Q: The target is the bacterial DNA-invertase Hin: MRIGYARVSTQEQETRAQLDALSKAGVELIHEEKRSGAILRRPVLDKLLRNLKRGDTLVVYKLDRIARSLKHLLSIIERLQDRGADFESLTEHIDTNTPAGRLMLQMLGAFA

The starting nanobody, numbered sequentially rather than by an antibody scheme, is: QVQLQESGGGLVQAGGSLRLSCAASRSFGGDVDLNWYRQPPGMQRELVATITSDGSTIYADSVKGRFTISRDRARNTVYLQMNSLKPEDTGVYYCNAFERHPALGETEVYWGQGTQVTVSS

Backbone model:
């Protein structure tokens, strides 16, 4: 199943751009997290990551919607891999379902 | 689950009008945005018009003043009135819904099957 994660704000146009991109990418269910002042507090994302099943793909509009740093992103990817789930970022065109996407993440991991 | 069914597409001469309909298989239980998208030949799907749960409307620049989105809540139907049609308006038109469940933090995404609109010069 393709499951979306969106961080939403009061800026309606930016929120619409995320939802538009996710829906066109075949996402049927979107989990929304409201932006708050706390950088690391992501209860919706944490619950989503615990509940992902083997064969699911987590889809985000941009990498900065899910992670604040490369180290943080790689930890999220490791959690996905432990569950047999994949990751896709629409703007950066990263897709761990593909060999190219997996290679790109291995290269990014070498810099961390 | 919601099924969306479009109708009203067809062949029309430039300058003509069409009215598209999209019927939903049930009423929406929550906060819903209803959208019309189109996919021109050989191009990606693009947003044409939105009607939000509070009744606000938003249009792509290319259709402003020519297209009108509206909704009949009693019939669970959304419409797209397309006037002053141009050959550039040719494409497959899709109905789309975002049904929000704020208590769950979830949004469900539904697509119709599409209806062809062809505008001849």
């Amino acid at each position: 199943m393709r499951i979306g994660y969106a961080r939403v704000s009061t800026q309606e146009q930016e929120t619409r751009a995320q939802l538009d991109a996710l829906s066109k990418a075949g996402v049927e269910l979107i989990h929304e997290e409201k932006r708050s002042g706390a950088i690391l507090r992501r209860p919706v994302l944490d619950k989503l990551l615990r509940n992902l099943k083997r064969g699911d793909t987590l889809v985000v509009y941009k990498l900065d919607r899910i992670a604040r740093s490369l180290k943080h992103l790689l930890s999220i990817i490791e959690r996905l891999q432990d569950r047999g789930a994949d990751f896709e970022s629409l703007t950066e065109h990263i897709d761990t379902n593909t060999p190219a996407g997996r290679l790109m993440l291995q290269m990014l991991g070498a810099f961390a | 689950q919601v099924q969306l069914q479009e109708s009203g597409g067809g062949l029309v001469q430039a300058g003509g009008s069409l009215r598209l309909s999209c019927a939903a298989s049930r009423s929406f239980g929550g906060d819903v945005d209803l959208n019309w998208y189109r996919q021109p030949p050989g191009m990606q799907r693009e947003l044409v018009a939105t009607i939000t749960s509070d009744g606000s409307t938003i249009y792509a620049d290319s259709v402003k003043g020519r297209f009108t989105i509206s909704r009949d809540r009693a019939r669970n139907t959304v419409y797209l009135q397309m006037n002053s049609l141009k050959p550039e308006d040719t494409g497959v038109y899709y109905c789309n819904a975002f049904e929000r469940h704020p208590a769950l933090g979830e949004t469900e995404v539904y697509w119709g099957q599409g209806t062809q609109v062809t505008v001849s010069s």

A: All the structures and binding outcomes here are computed predictions, not measurements.

Q: In the first step, will the target be bound less tightly after Thr50 to Ile in the binder's CDR2?

A: No, about equally tightly, by prediction. Thr50 only grazes the target's Arg16, while the larger, nonpolar isoleucine rests against it. Elsewhere, the salt bridge from binder Arg100 to target Glu32 is lost, so the changes may offset each other. The starting design remains the current lead.

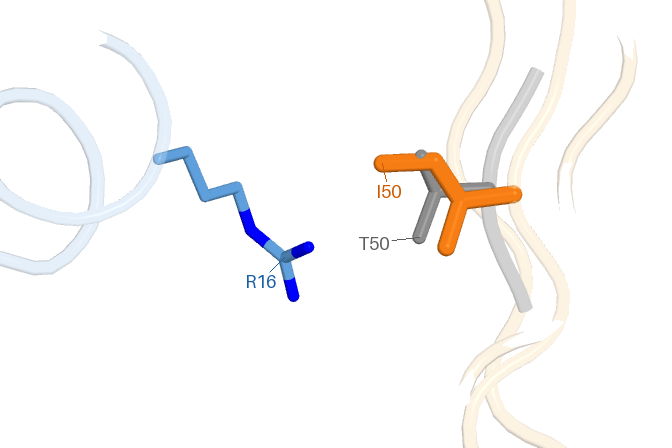
Thr50 to Ile beside target Arg16, with the old side chain gray, the new one orange and the target's residues blue. Throughout, dashed lines are the polar contacts of just the one model drawn; the discussion ignores those that don't recur across predictions.

Q: Is the Thr107 to Tyr variant, in CDR3, predicted to be the better binder?

A: No, predicted far worse. Thr107 makes a backbone hydrogen bond with Ile30 in a target strand and also hydrogen-bonds to that strand's Glu32. With tyrosine, no reliable bound structure emerges. Paired backbones leave a side chain little freedom to move aside, so the large ring probably doesn't fit.

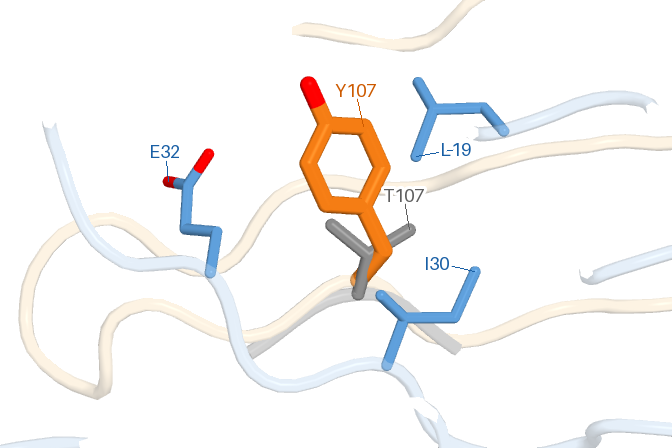
Thr107 to Tyr, with target Leu19, Ile30 and Glu32.

Q: Would the nanobody bind better or worse after Val109 to Ala, also in CDR3?

A: Far worse, the prediction says. Val109 pairs its backbone with the target's Glu28 and nestles against Ser23, Glu28 and Ile30. The alanine variant cannot be placed with confidence. Losing two methyl groups likely removes packing that holds this stretch of CDR3 down.

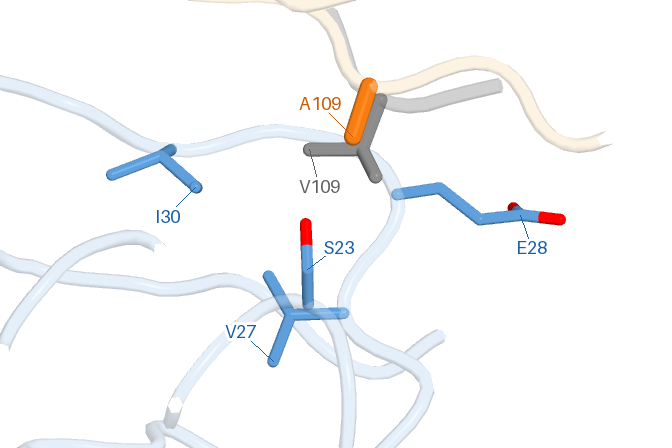
Val109 to Ala, with target Ser23, Val27, Glu28 and Ile30.

Q: Is it true that Val109 to Ile would leave binding unaffected?

A: Yes, predicted binding is essentially unaffected. Isoleucine keeps valine's contacts and also reaches the target's Val27. Meanwhile, binder Arg100 loses its salt bridge to target Glu32 and sits near target Arg16, another positive charge. There seems to be room for the extra carbon but no net benefit, so valine stays.

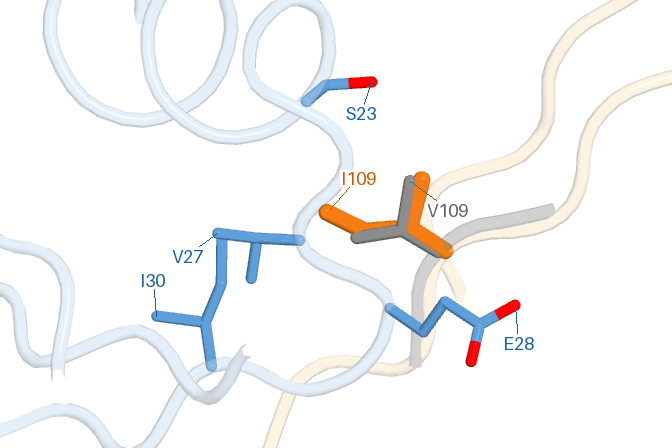
Val109 to Ile, with target Ser23, Val27, Glu28 and Ile30.

Q: Is binding impaired by Thr50 to Glu?

A: Yes, it's predicted to be impaired. Where threonine hardly reaches the target's Arg16, glutamate forms a salt bridge with it, but binder Asp33 loses its own bridge to that arginine. The two acids may compete for one partner, adding the cost of burying a charge without adding an ion pair.

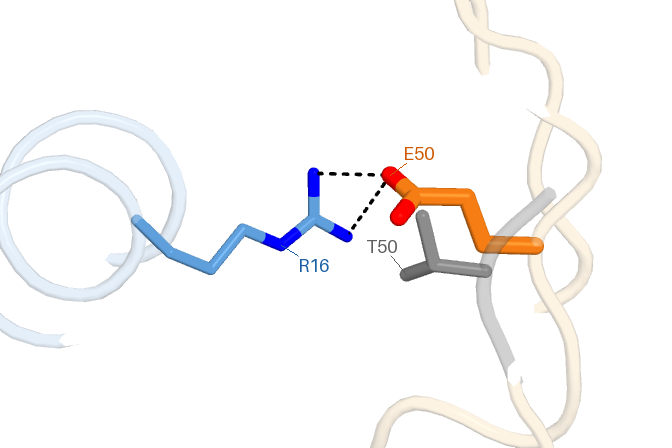
Thr50 to Glu, with target Arg16.

Q: Will the target be bound less tightly after Val109 to Lys?

A: Yes, far less tightly, by prediction. There is no trustworthy complex to inspect. Valine's snug place against the target's Ser23 and Ile30 presumably suits a branched, nonpolar side chain much better than a long, charged one, which also fits the tolerance for isoleucine.

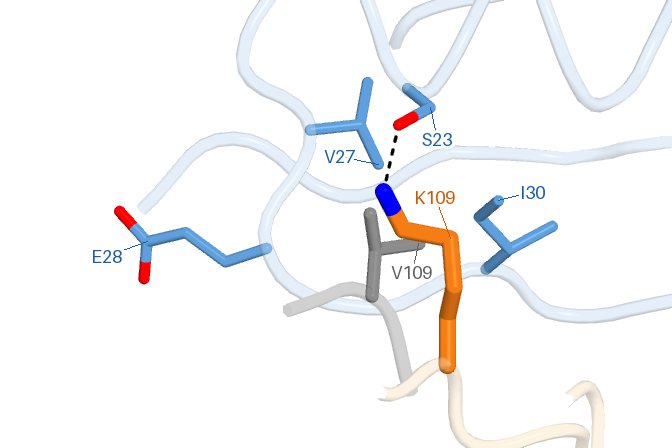
Val109 to Lys, with target Ser23, Val27, Glu28 and Ile30.

Q: Is the Gly105 to Asn variant, in CDR3, predicted to be the better binder?

A: Yes, predicted better. Glycine offers only a backbone hydrogen bond to the target's Glu32. Asparagine keeps it and adds packing against Val44 on a target helix, and it may also make the loop less floppy. The gain comes even though binder Arg100 loses its salt bridge to Glu32. This variant becomes the current lead.

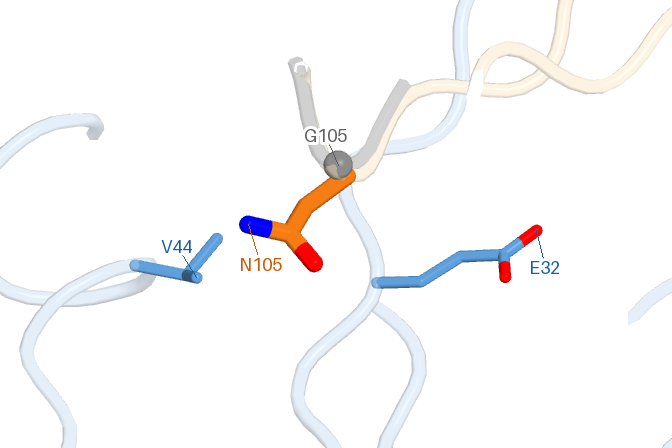
Gly105 to Asn, with target Glu32 and Val44.

Q: Would that lead bind better or worse after Thr52 to Leu in CDR2?

A: Neither, it's expected to be similar. Thr52 has no consistent contact with the target, and leucine merely brushes the target's Glu12. The binder's Trp111 also loses its packing against target Lys24. Position 52 appears too peripheral for this mutation to help, and it isn't kept.

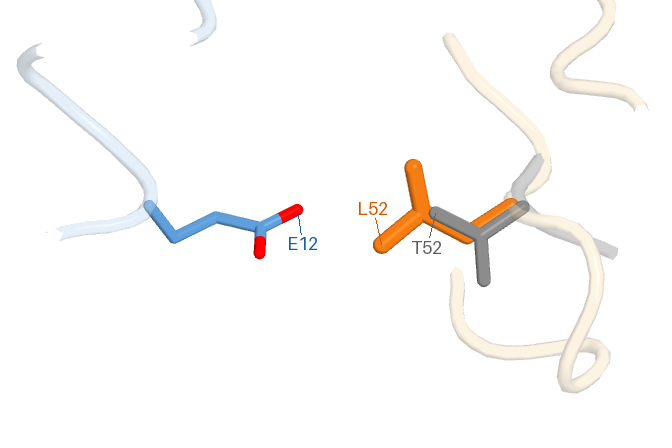
Thr52 to Leu, with target Glu12.

Q: Is it true that Thr107 to His would leave binding unaffected?

A: No, predicted binding drops sharply. Threonine hydrogen-bonds to the target's Ile30 and Glu32, whereas the histidine variant finds no convincing placement. Histidine can form hydrogen bonds too, so, as with tyrosine, the shape of the ring is the likelier problem.

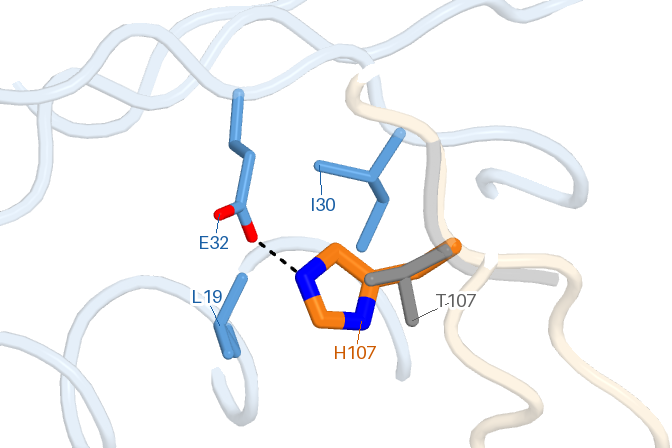
Thr107 to His, with target Leu19, Ile30 and Glu32.

Q: Is binding impaired by Thr107 to Ile?

A: Not at all; it's predicted to be enhanced. Isoleucine keeps the backbone bond to the target's Ile30 and trades the hydrogen bond to Glu32 for packing against Leu19 and Glu32. Binder Arg100 also regains its salt bridge to Glu32. Like threonine, isoleucine branches at its beta carbon, which favors a strand conformation, so it plausibly preserves the geometry while burying more nonpolar surface. Ile107 joins Asn105 in the current lead.

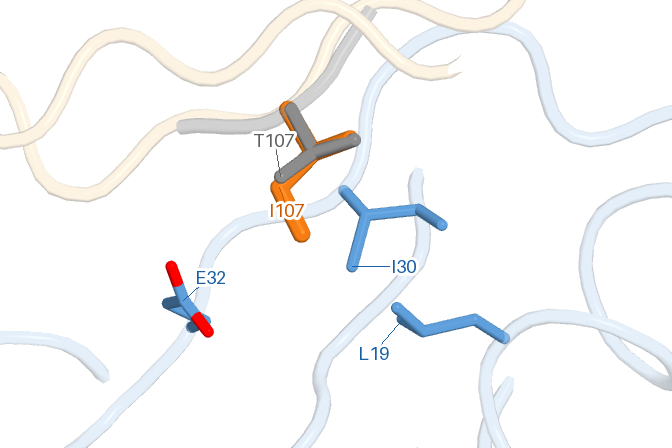
Thr107 to Ile, with target Leu19, Ile30 and Glu32.

Q: Will the target be bound less tightly after Ile58 to Asn in CDR2?

A: No, about equally tightly, as modelled. Both side chains only skim the target's Arg16. With so little contact, going from nonpolar to polar seems to matter little, and isoleucine stays.

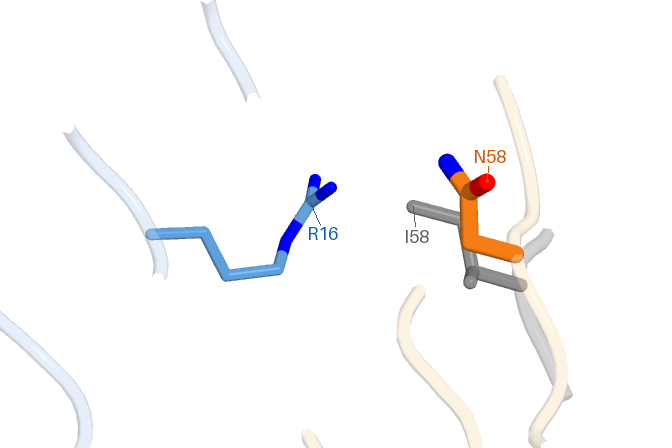
Ile58 to Asn, with target Arg16.

Q: Is the Ile58 to Val variant predicted to be the better binder?

A: No, predicted comparable. One carbon shorter, valine loses even the faint contact with the target's Arg16, which suggests that this contact contributes little. The current lead is unchanged.

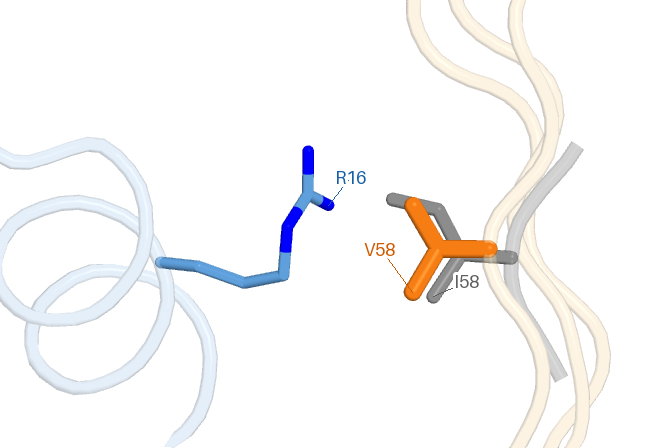
Ile58 to Val, with target Arg16.

Q: Would the nanobody bind better or worse after Ile107 to Ser?

A: Far worse, according to the prediction, with no dependable bound arrangement. Serine lacks the bulk that isoleucine sets against the target's Leu19 and Glu32. It has a hydroxyl like the original threonine but no branch, so this step points to beta-branched shape as what position 107 needs.

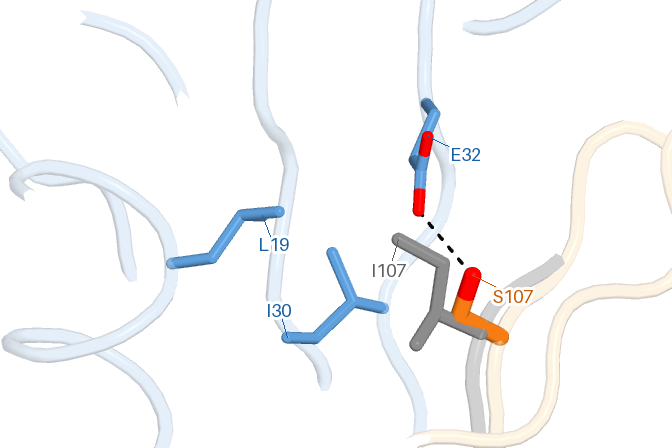
Ile107 to Ser, with target Leu19, Ile30 and Glu32.

Q: Is it true that Ile58 to Gln would leave binding unaffected?

A: Yes, essentially unaffected in the prediction. Glutamine replaces the glancing contact with target Arg16 by a hydrogen bond to target Glu12. Such a bond at an interface's edge often gains little, because both partners could bond to water instead. The mutation isn't carried forward.

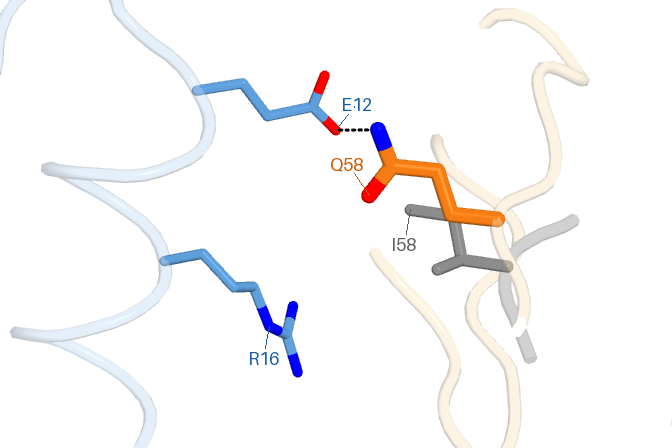
Ile58 to Gln, with target Glu12 and Arg16.

Q: Is binding impaired by Phe98 to Trp in CDR3?

A: Not at all; predicted binding is enhanced. Phenylalanine lies against Leu19 and Ser23 on a target helix. The larger tryptophan spans that helix's Arg16, Leu19 and Asp20 and hydrogen-bonds to Ser23. Binder Leu47 and Ile58 now settle against target Asp20 and Arg16, respectively, though binder Trp111 loses a hydrogen bond to the Ser23 backbone. A broad ring with a hydrogen-bond donor seems to suit this partly polar surface, and Trp98 enters the current lead.

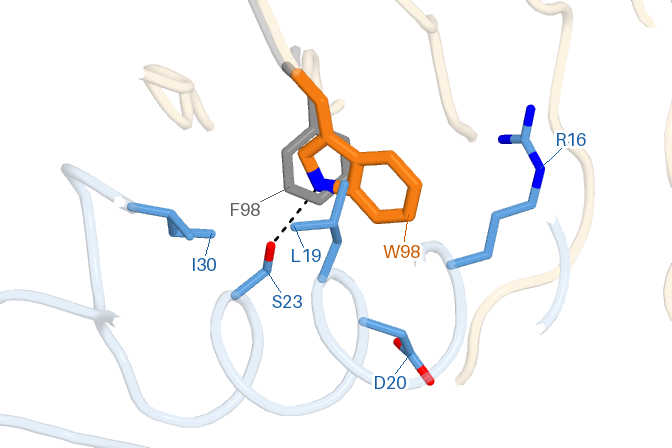
Phe98 to Trp, with target Arg16, Leu19, Asp20, Ser23 and Ile30.

Q: With Trp98 in place, will the target be bound less tightly after Ile58 to Asn?

A: No, the prediction is again about equally tight. Isoleucine now leans on the target's Arg16, and asparagine keeps that contact while adding a hydrogen bond to it. The contacts alone don't explain why this brings no gain. Ile58 stays.

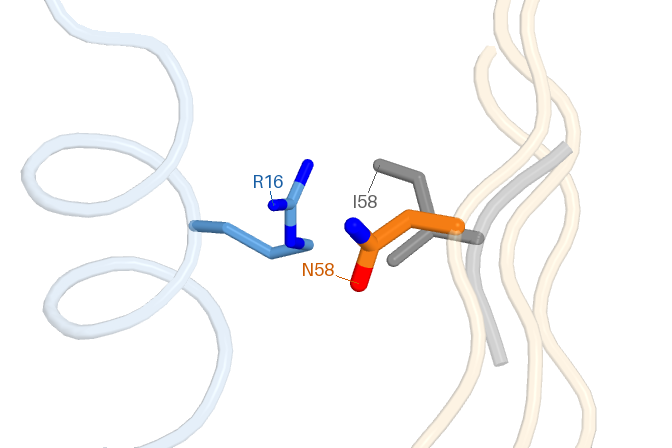
Ile58 to Asn in the Trp98 background, with target Arg16.

Q: Which design comes out best overall?

A: The one carrying Phe98 to Trp, Gly105 to Asn and Thr107 to Ile, all in CDR3. It is predicted to bind far better than the starting nanobody, and its interface is modelled with confidence.

Its sequence is: QVQLQESGGGLVQAGGSLRLSCAASRSFGGDVDLNWYRQPPGMQRELVATITSDGSTIYADSVKGRFTISRDRARNTVYLQMNSLKPEDTGVYYCNAWERHPALNEIEVYWGQGTQVTVSS

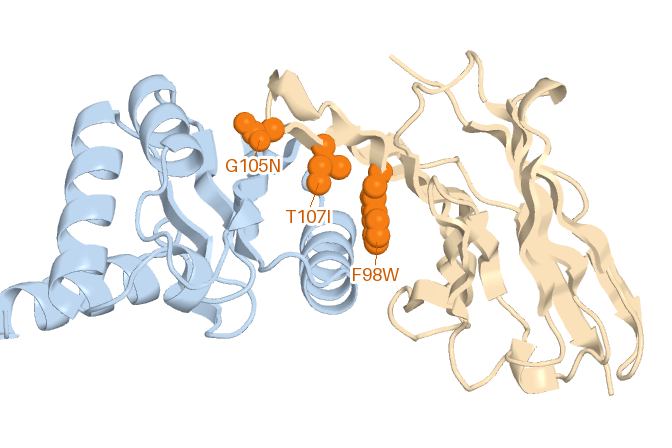
The final complex, with the target pale blue, the binder pale orange and the mutated side chains Trp98, Asn105 and Ile107 as orange spheres.

Q: What does this target want from a binder?

A: The predictions favor a CDR3 that runs alongside the target's strand, with binder residues 105, 107 and 109 bonding backbone to backbone with target Glu32, Ile30 and Glu28. They favor nonpolar, beta-branched side chains there: isoleucine at 107, and valine or isoleucine at 109. At 105, asparagine reaches the target's Val44 and outperforms glycine, and at 98, tryptophan covers more of the neighboring helix than phenylalanine does.

Around this core, the binder's Glu106 lies against target Leu29 and His31, and its framework residues Tyr37, Leu47 and Trp111 meet the helix around Asp20, Ser23 and Lys24, though no step tests these positions. The salt bridge from binder Arg100 to target Glu32 is present but appears dispensable.

The predictions argue most strongly against tyrosine, histidine or serine at 107 and alanine or lysine at 109. They also disfavor glutamate at 50, while the other CDR2 mutations at 50, 52 and 58 make little difference. Overall, they favor close-fitting side chains along CDR3 over extra polar contacts at the rim.